# Side-chain replacements in a minibinder against a limonene-1,2-epoxide hydrolase domain protein

The target was a limonene-1,2-epoxide hydrolase domain-containing protein from Myxococcia.

Target sequence: MPSTSNTPTDSTATRSAQQIVEAFVSALERLDYDAAIALAGDDIRWVNYPWTTSRNKRQFEKALRLMFGDATRFEVQYSDIHERGDGVVYTDRVDIFEGGGMKMTLPVQGEFRVRDGRIVEWVDRFSWAKLVGQIGRSLPAILKHRLGR

Starting minibinder, 74 residues: SKDEEEAKKLFLEVMKLFAQGDKEKIEKVLEEYYKKASGSFKEFIKSLLKELKSPDFNFIEFVHLFLEFFASLN

Co-folded model of the target and the binder:
Amino acid sequence: MPSTSNTPTDSTATRSAQQIVEAFVSALERLDYDAAIALAGDDIRWVNYPWTTSRNKRQFEKALRLMFGDATRFEVQYSDIHERGDGVVYTDRVDIFEGGGMKMTLPVQGEFRVRDGRIVEWVDRFSWAKLVGQIGRSLPAILKHRLGR
Amino acid sequence: SKDEEEAKKLFLEVMKLFAQGDKEKIEKVLEEYYKKASGSFKEFIKSLLKELKSPDFNFIEFVHLFLEFFASLN
């Protein structure tokens, strides 16, 4: 029998930091940005190394919706995910993104810090050469999508 | 389409510099293009310089400005 609990009692043992990160990533995979943003702390620091992408939830929501607003698919394939103490979760993963005329497969090493059941820091490291190359090769399709064909 | 080709070249130059995290290098490239540019391309570069110098700068917004400019040329 399926059972869904909406009470804080089911999370009284508090979800682990890893469970919080997995829930966040799962929300992104469902393209459920409201659910993903709900897991962000008010002062979330999002870093796409070496650039700071957000320093608070308002900036985080704006940047997230810009990045994923055209998405039709997002999938994350973990090769490693584990907690390293002090609420830090390390991920070694491949992000697969489709949308807005872009198709991207990007290996990412990410670190998340969780406090009080929310992500307060998210740092991704990846090959900028690979990112730029995939964006560059996708430009014709991106422009076609933005023009409605 | 000369502006489209220059904007693509600028995009690739700037994106390669993002890995270094050095706003000054990106600013210098933008200023060099600004001096040579005219019309809507010059105004576009001006908007990139404004965004780069913003205390709320984020690279996703920066890339988005490029995509909007490319769309405006068609």

All structures and binding effects described here were predicted by computation, and none was measured.

## F57L

Binder loop residue F57 lay against target W51. Its replacement with leucine was predicted to be deleterious, so the starting design remained the parent, the best design so far and the basis of the next mutant. L57 still reached W51, and binder F59 gained a contact with target L131. A broad aromatic ring probably fitted the tryptophan better than a smaller, branched side chain did.

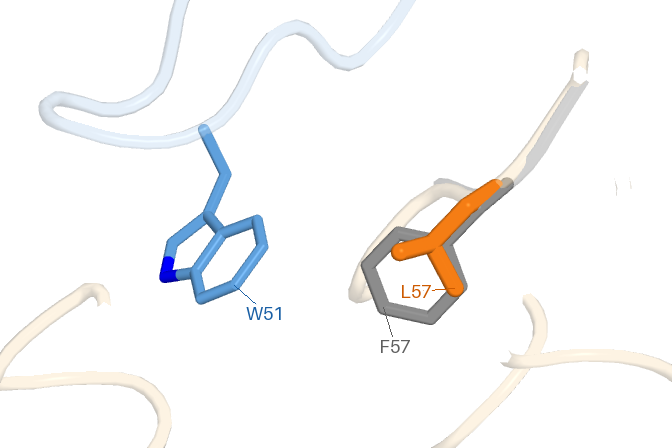
F57L beside target W51, with the old side chain in gray, the new one in orange and the target in blue. Throughout, dashed lines are the polar contacts of just the one model drawn; the text follows the consensus of the predictions, so the two can differ.

## I26H, D56A and I60R

In the parent, I26 of helix 2 touched target W51, loop residue D56 hydrogen-bonded to target Q59, and I60 of helix 4 sat among target W46, T53, A63, L66 and M67. The triple mutant was far inferior by the score and was discarded. It could not be placed reliably on the target. Forcing a charged arginine into the largely nonpolar site of I60 was a plausible cause, although either other replacement could have contributed.

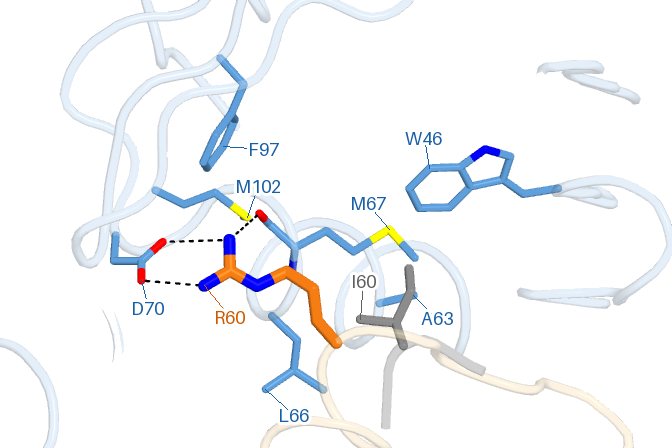
I60R with nearby target residues, including W46, A63, L66 and M67.

## D56R

Binder D56, the hydrogen-bond partner of target Q59, was next replaced alone. The predicted effect was negative, and aspartate was retained. R56 found no stable partner, and binder F59 lost its contact with target N48. The short carboxylate seemed suited to accepting a hydrogen bond from the glutamine amide, a role that the arginine side chain could not fill.

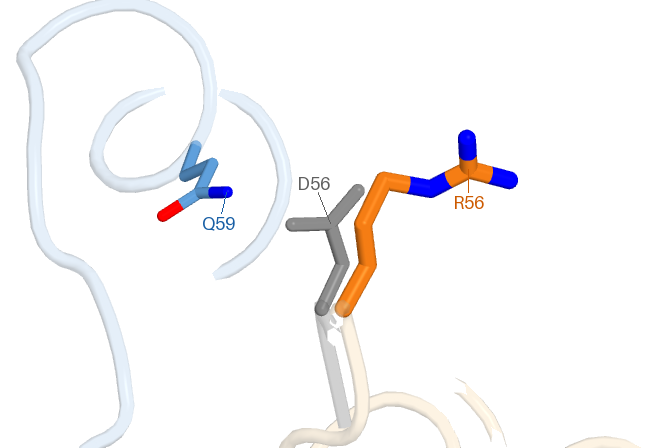
D56R and target Q59.

## E51F

Binder E51, in helix 3, made no consistent contact with the target. The phenylalanine mutant was superior by the score and became the parent. F51 also stayed clear of the target, so contacts did not explain the gain. An effect on the binder's own packing was one possibility.

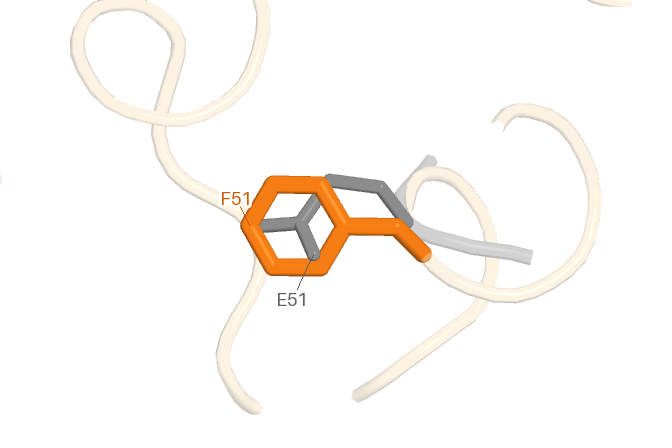
E51F, with no target residue near enough to be drawn.

## K8S, L67F and A71G

Binder K8, in helix 1, rested on target L143. In helix 4, L67 touched target I142 and R146, while A71 grazed target L147. Together the replacements were predicted to be beneficial, and all three were carried forward.

F67 kept both contacts, reached target M102 and formed a backbone hydrogen bond to R146, whereas S8 and G71 only brushed the target. Binder E4 gained a salt bridge to target R149, and binder F70 added target L139 and R146, although binder F18 lost target W128. The larger ring at 67 may have covered this patch more fully, but its contribution was not isolated.

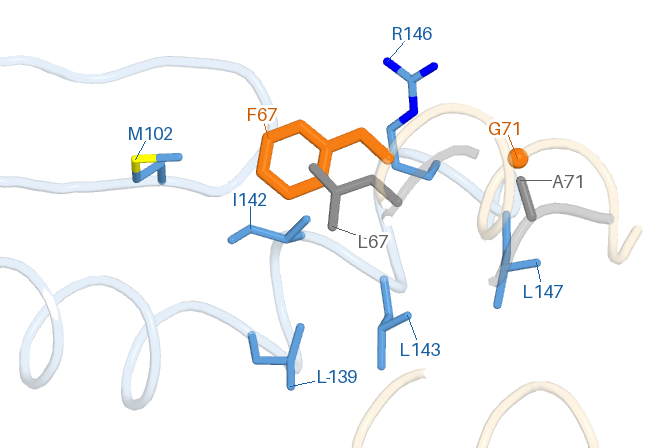
L67F and A71G with target M102, L139, I142, L143, R146 and L147.

## F62T

Although it belonged to helix 4, binder F62 had no lasting contact with the target. Replacement with threonine had a positive predicted effect and was kept. T62 likewise had no target partner, but binder N74 now touched target L147. The benefit was presumably indirect, perhaps through a small adjustment of the helix.

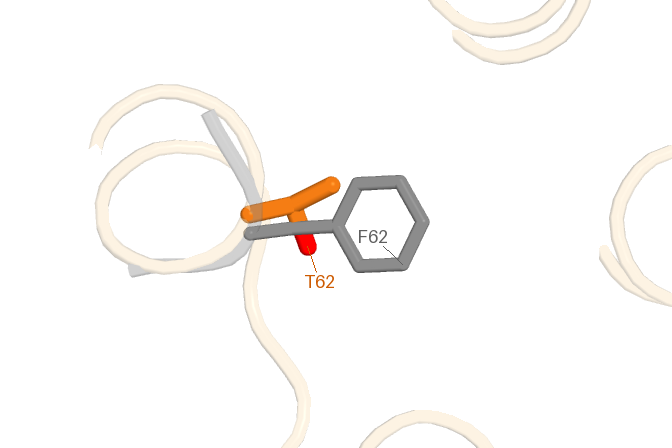
F62T, with no target residue close enough to show.

## D56W, H64Y and F67Y

Binder D56 hydrogen-bonded to target Q59, while along helix 4, H64 met target L66 and F67 met target I142 and R146. The combination was predicted to be strongly deleterious, and the parent stood. Y64 added target M67, and Y67 kept its neighbors with a backbone hydrogen bond to R146, but W56 scarcely reached Q59. Loss of the loop's hydrogen bond, or the cost of burying tyrosine hydroxyls, may have outweighed the added contacts.

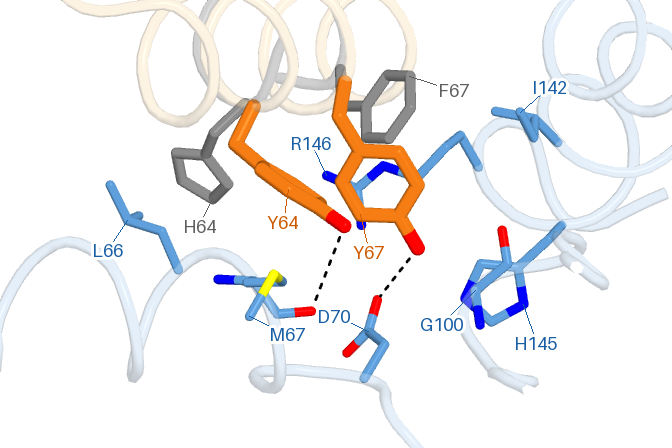
F67Y and H64Y with target residues including L66, M67, I142 and R146.

## D56S and F59A

This mutant altered binder D56, the partner of target Q59, and F59, which projected from helix 4 onto target W128 and L131. It was inferior by the score and was dropped. S56 made no stable contact, A59 only grazed W128, and binder N58 lost target T53. A methyl group probably covered too little of the hydrophobic surface, though the missing hydrogen bond could also have accounted for the decline.

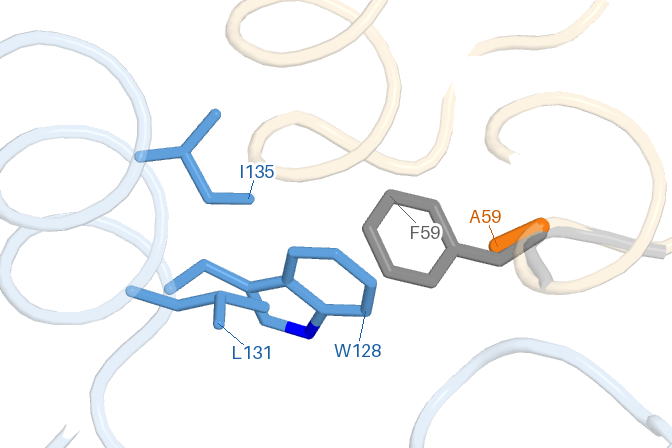
F59A with target W128, L131 and I135.

## I60N and F70V

Near opposite ends of binder helix 4, I60 contacted target W46, T53, A63 and M67, and F70 contacted target L139, L143 and R146. The predicted effect was strongly negative, and neither replacement was kept. N60 retained only A63, hydrogen-bonding to its backbone, while V70 touched L143 and L147. One new polar bond apparently could not compensate for reduced nonpolar packing at two sites.

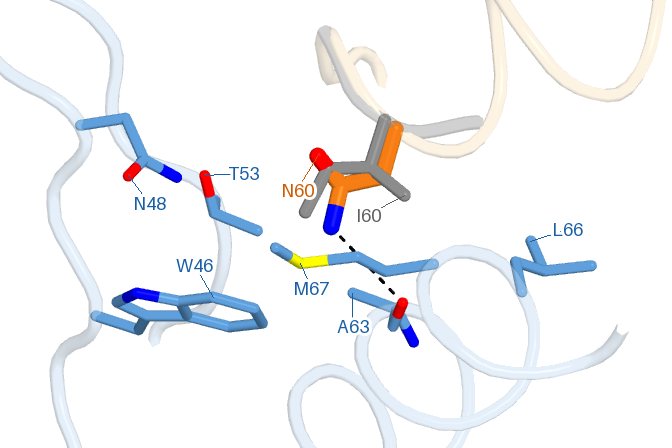
I60N among target W46, N48, T53, A63, L66 and M67.

## E27I

Binder E27, in helix 2, had no regular partner on the target. Isoleucine was predicted to be neutral, and the parent was unchanged. I27 did not engage the target either, which suggested that charge and hydrophobicity mattered little here.

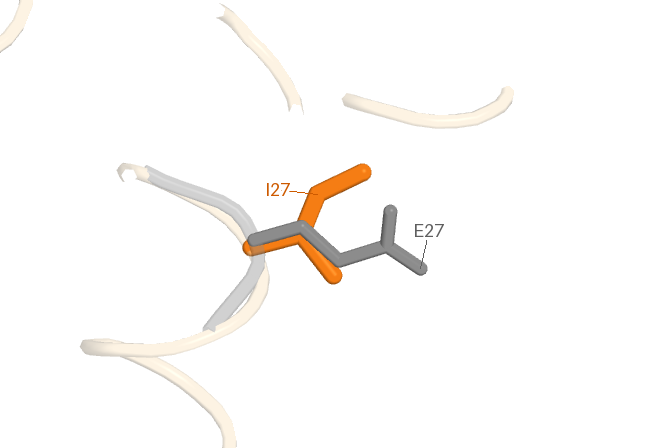
E27I, with no target residue within drawing range.

## G21Y and F67D

Binder loop residue G21 skimmed target P50 and W51, and F67 lay against target I142 and R146. By the score, the double mutant was inferior, and it was set aside.

Y21 packed against target P50, W51 and W128, and binder I60 gained target L66, but binder I26 and F57 both lost W51. D67 formed a salt bridge with R146, yet gave up I142 and sat close to the like charge of target D70. Repulsion may have offset the salt bridge, and the tyrosine may have disturbed the existing packing around W51.

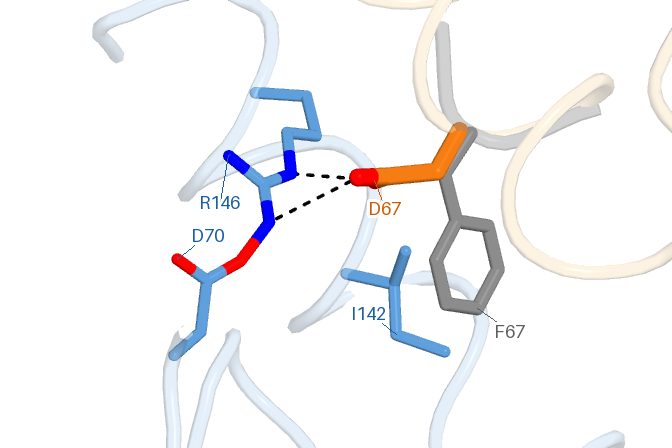
F67D with target D70, I142 and R146.

## M15R, F67Y and F70L

Binder M15, in helix 1, touched target V132. F67 adjoined target I142 and R146, and F70 spanned target L139, L143 and R146. The mutant proved far inferior by the score and was not retained.

R15 stayed on V132 and hydrogen-bonded to its backbone, Y67 kept both neighbors, and L70 held only L143. Binder F59 gained target I135, but binder E4 and L12 lost target L143 and L139, respectively. Thinner coverage of these two leucines was a likely factor, as was the added polarity at binder positions 15 and 67.

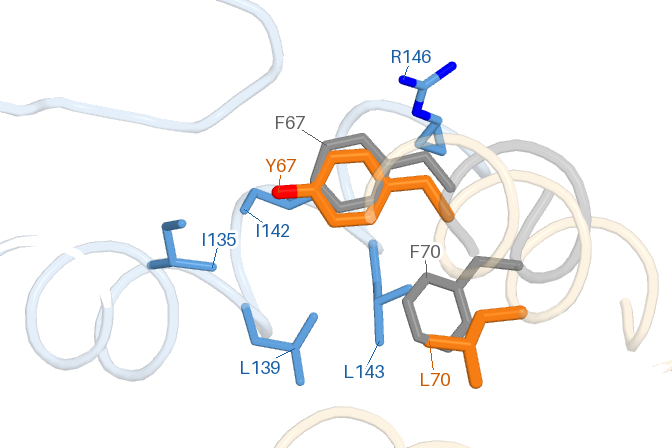
F67Y and F70L with target I135, L139, I142, L143 and R146.

## I26R

Binder I26 presented a compact nonpolar side chain from helix 2 to target W51. Arginine here was predicted to be strongly deleterious, so isoleucine stayed. R26 still touched W51, but binder F57 no longer did. The long, charged side chain probably disrupted the hydrophobic cluster around the tryptophan.

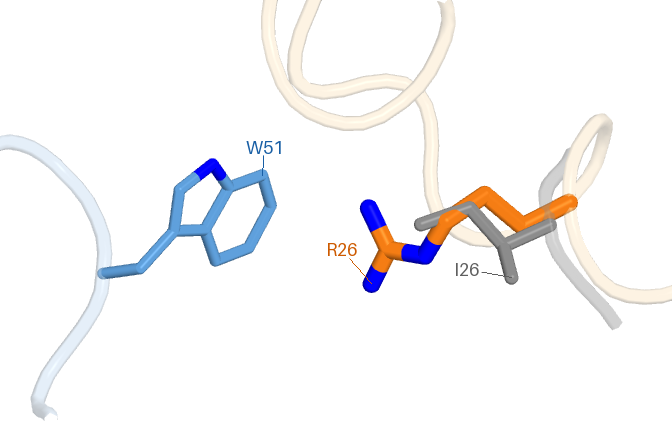
I26R beside target W51.

## K23R

One turn earlier in helix 2, binder K23 also leaned on target W51. The predicted effect of arginine was negligible, and the parent kept lysine. R23 preserved the contact, presumably because either long, positively charged side chain could lie along the indole ring.

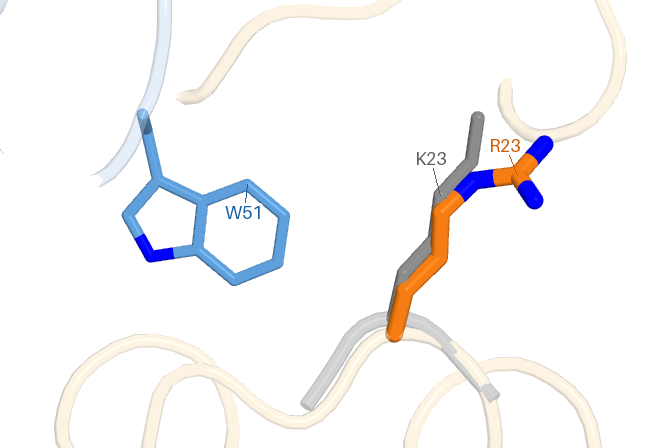
K23R beside target W51.

## E4L and M15L

In binder helix 1, E4 touched target L143 and formed a salt bridge with target R149, while M15 touched target V132. This mutant was superior by the score and became the parent. L4 kept L143 without the salt bridge, L15 reached both V132 and target I135, and binder A19 gained V132. Broader nonpolar packing along the target helix probably outweighed the lost ion pair, although neither replacement was tested alone.

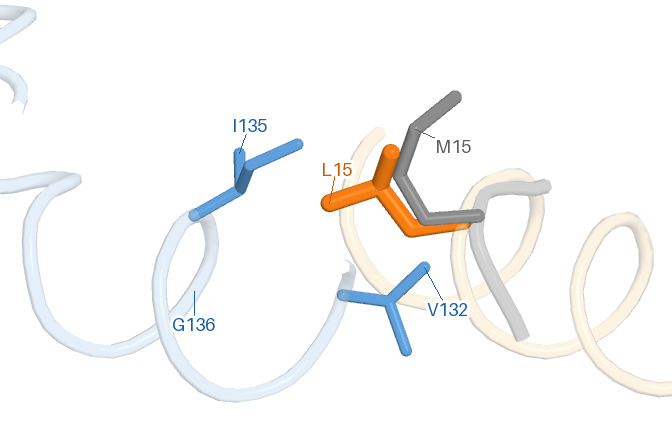
M15L with target V132, I135 and G136.

## F18R

Binder F18, in helix 1, both packed against target W51 and made a backbone hydrogen bond to it. Arginine had a large negative predicted effect and was not adopted. R18 remained against W51, but the hydrogen bond disappeared, and binder K23, I26 and F57 all lost the tryptophan. The phenyl ring thus appeared to organize this whole group of contacts.

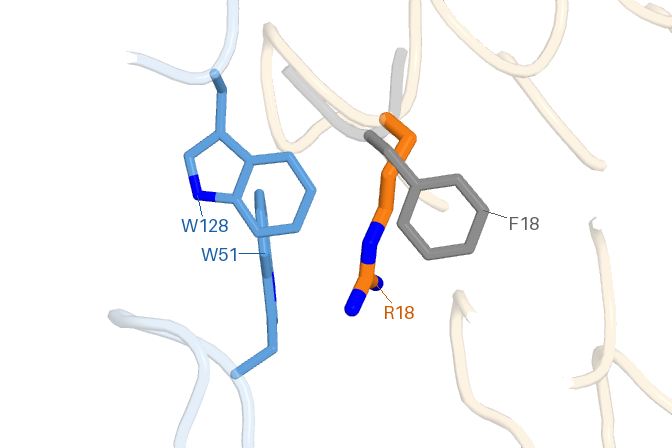
F18R with target W51 and W128.

## F11I and F67S

Binder F11, in helix 1, covered target I135 and L139, and F67 covered target M102, I142 and R146. The pair of replacements was predicted to be highly deleterious, leaving the parent in place.

I11 made only marginal contact with L139, and S67 exchanged its packing for hydrogen bonds to R146. Binder I60 gained target L66, but binder A19, I26 and N58 lost target V132, W51 and T53, respectively. Removing two large rings probably loosened the fit well beyond their own sites.

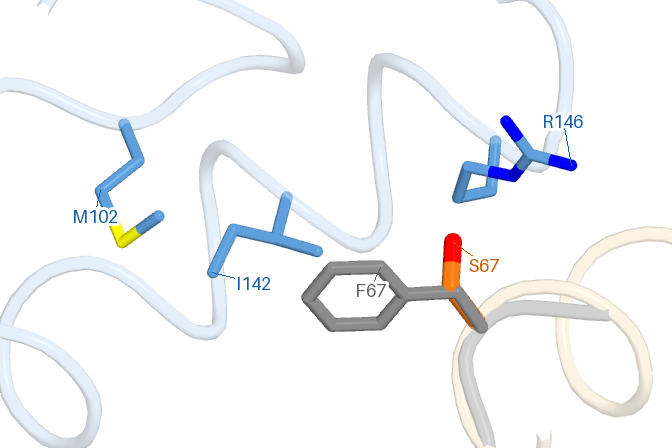
F67S with target M102, I142 and R146.

## The resulting design

The best design was the mutant that added E4L and M15L to the inherited K8S, E51F, F62T, L67F and A71G. It was far superior to the starting design by the score, and its interface was predicted with confidence.

Final sequence: SKDLEEASKLFLEVLKLFAQGDKEKIEKVLEEYYKKASGSFKEFIKSLLKFLKSPDFNFIETVHLFFEFFGSLN

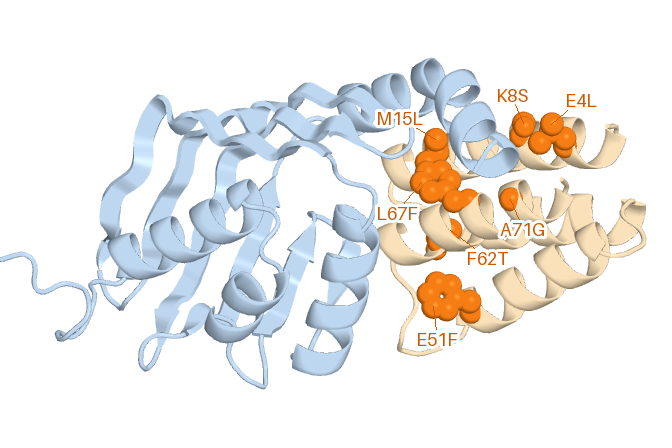
The final complex, with the target in pale blue, the binder in pale orange and side chains that differ from the start as orange spheres.

## What the predictions favored

The predictions favored a largely hydrophobic interface. Target W51 was best surrounded by aromatic F18 and F57, aliphatic I26, and either lysine or arginine at binder position 23. Single replacements gave the clearest evidence here: arginine at 18 or 26 was very costly, and even leucine at 57 was unfavorable.

Target W128 and the nonpolar stretch from L131 to L143 were matched by binder leucines at 4, 12 and 15 and phenylalanines at 11, 59, 67 and 70. Binder I60 supplied a branched nonpolar side chain to target W46, A63 and M67. These preferences were less certain, since they rested on modelled contacts and combined replacements. Among polar positions, binder D56 was favored opposite target Q59, while the salt bridge from binder E61 to target K62 was present but untested.

The changes to avoid, according to the predictions, were smaller side chains in place of the interface phenylalanines, polar or charged groups at binder positions 60 and 67, and loss of the aspartate at 56. Mutants that gave up substantial nonpolar packing for a new hydrogen bond or salt bridge were inferior by the score.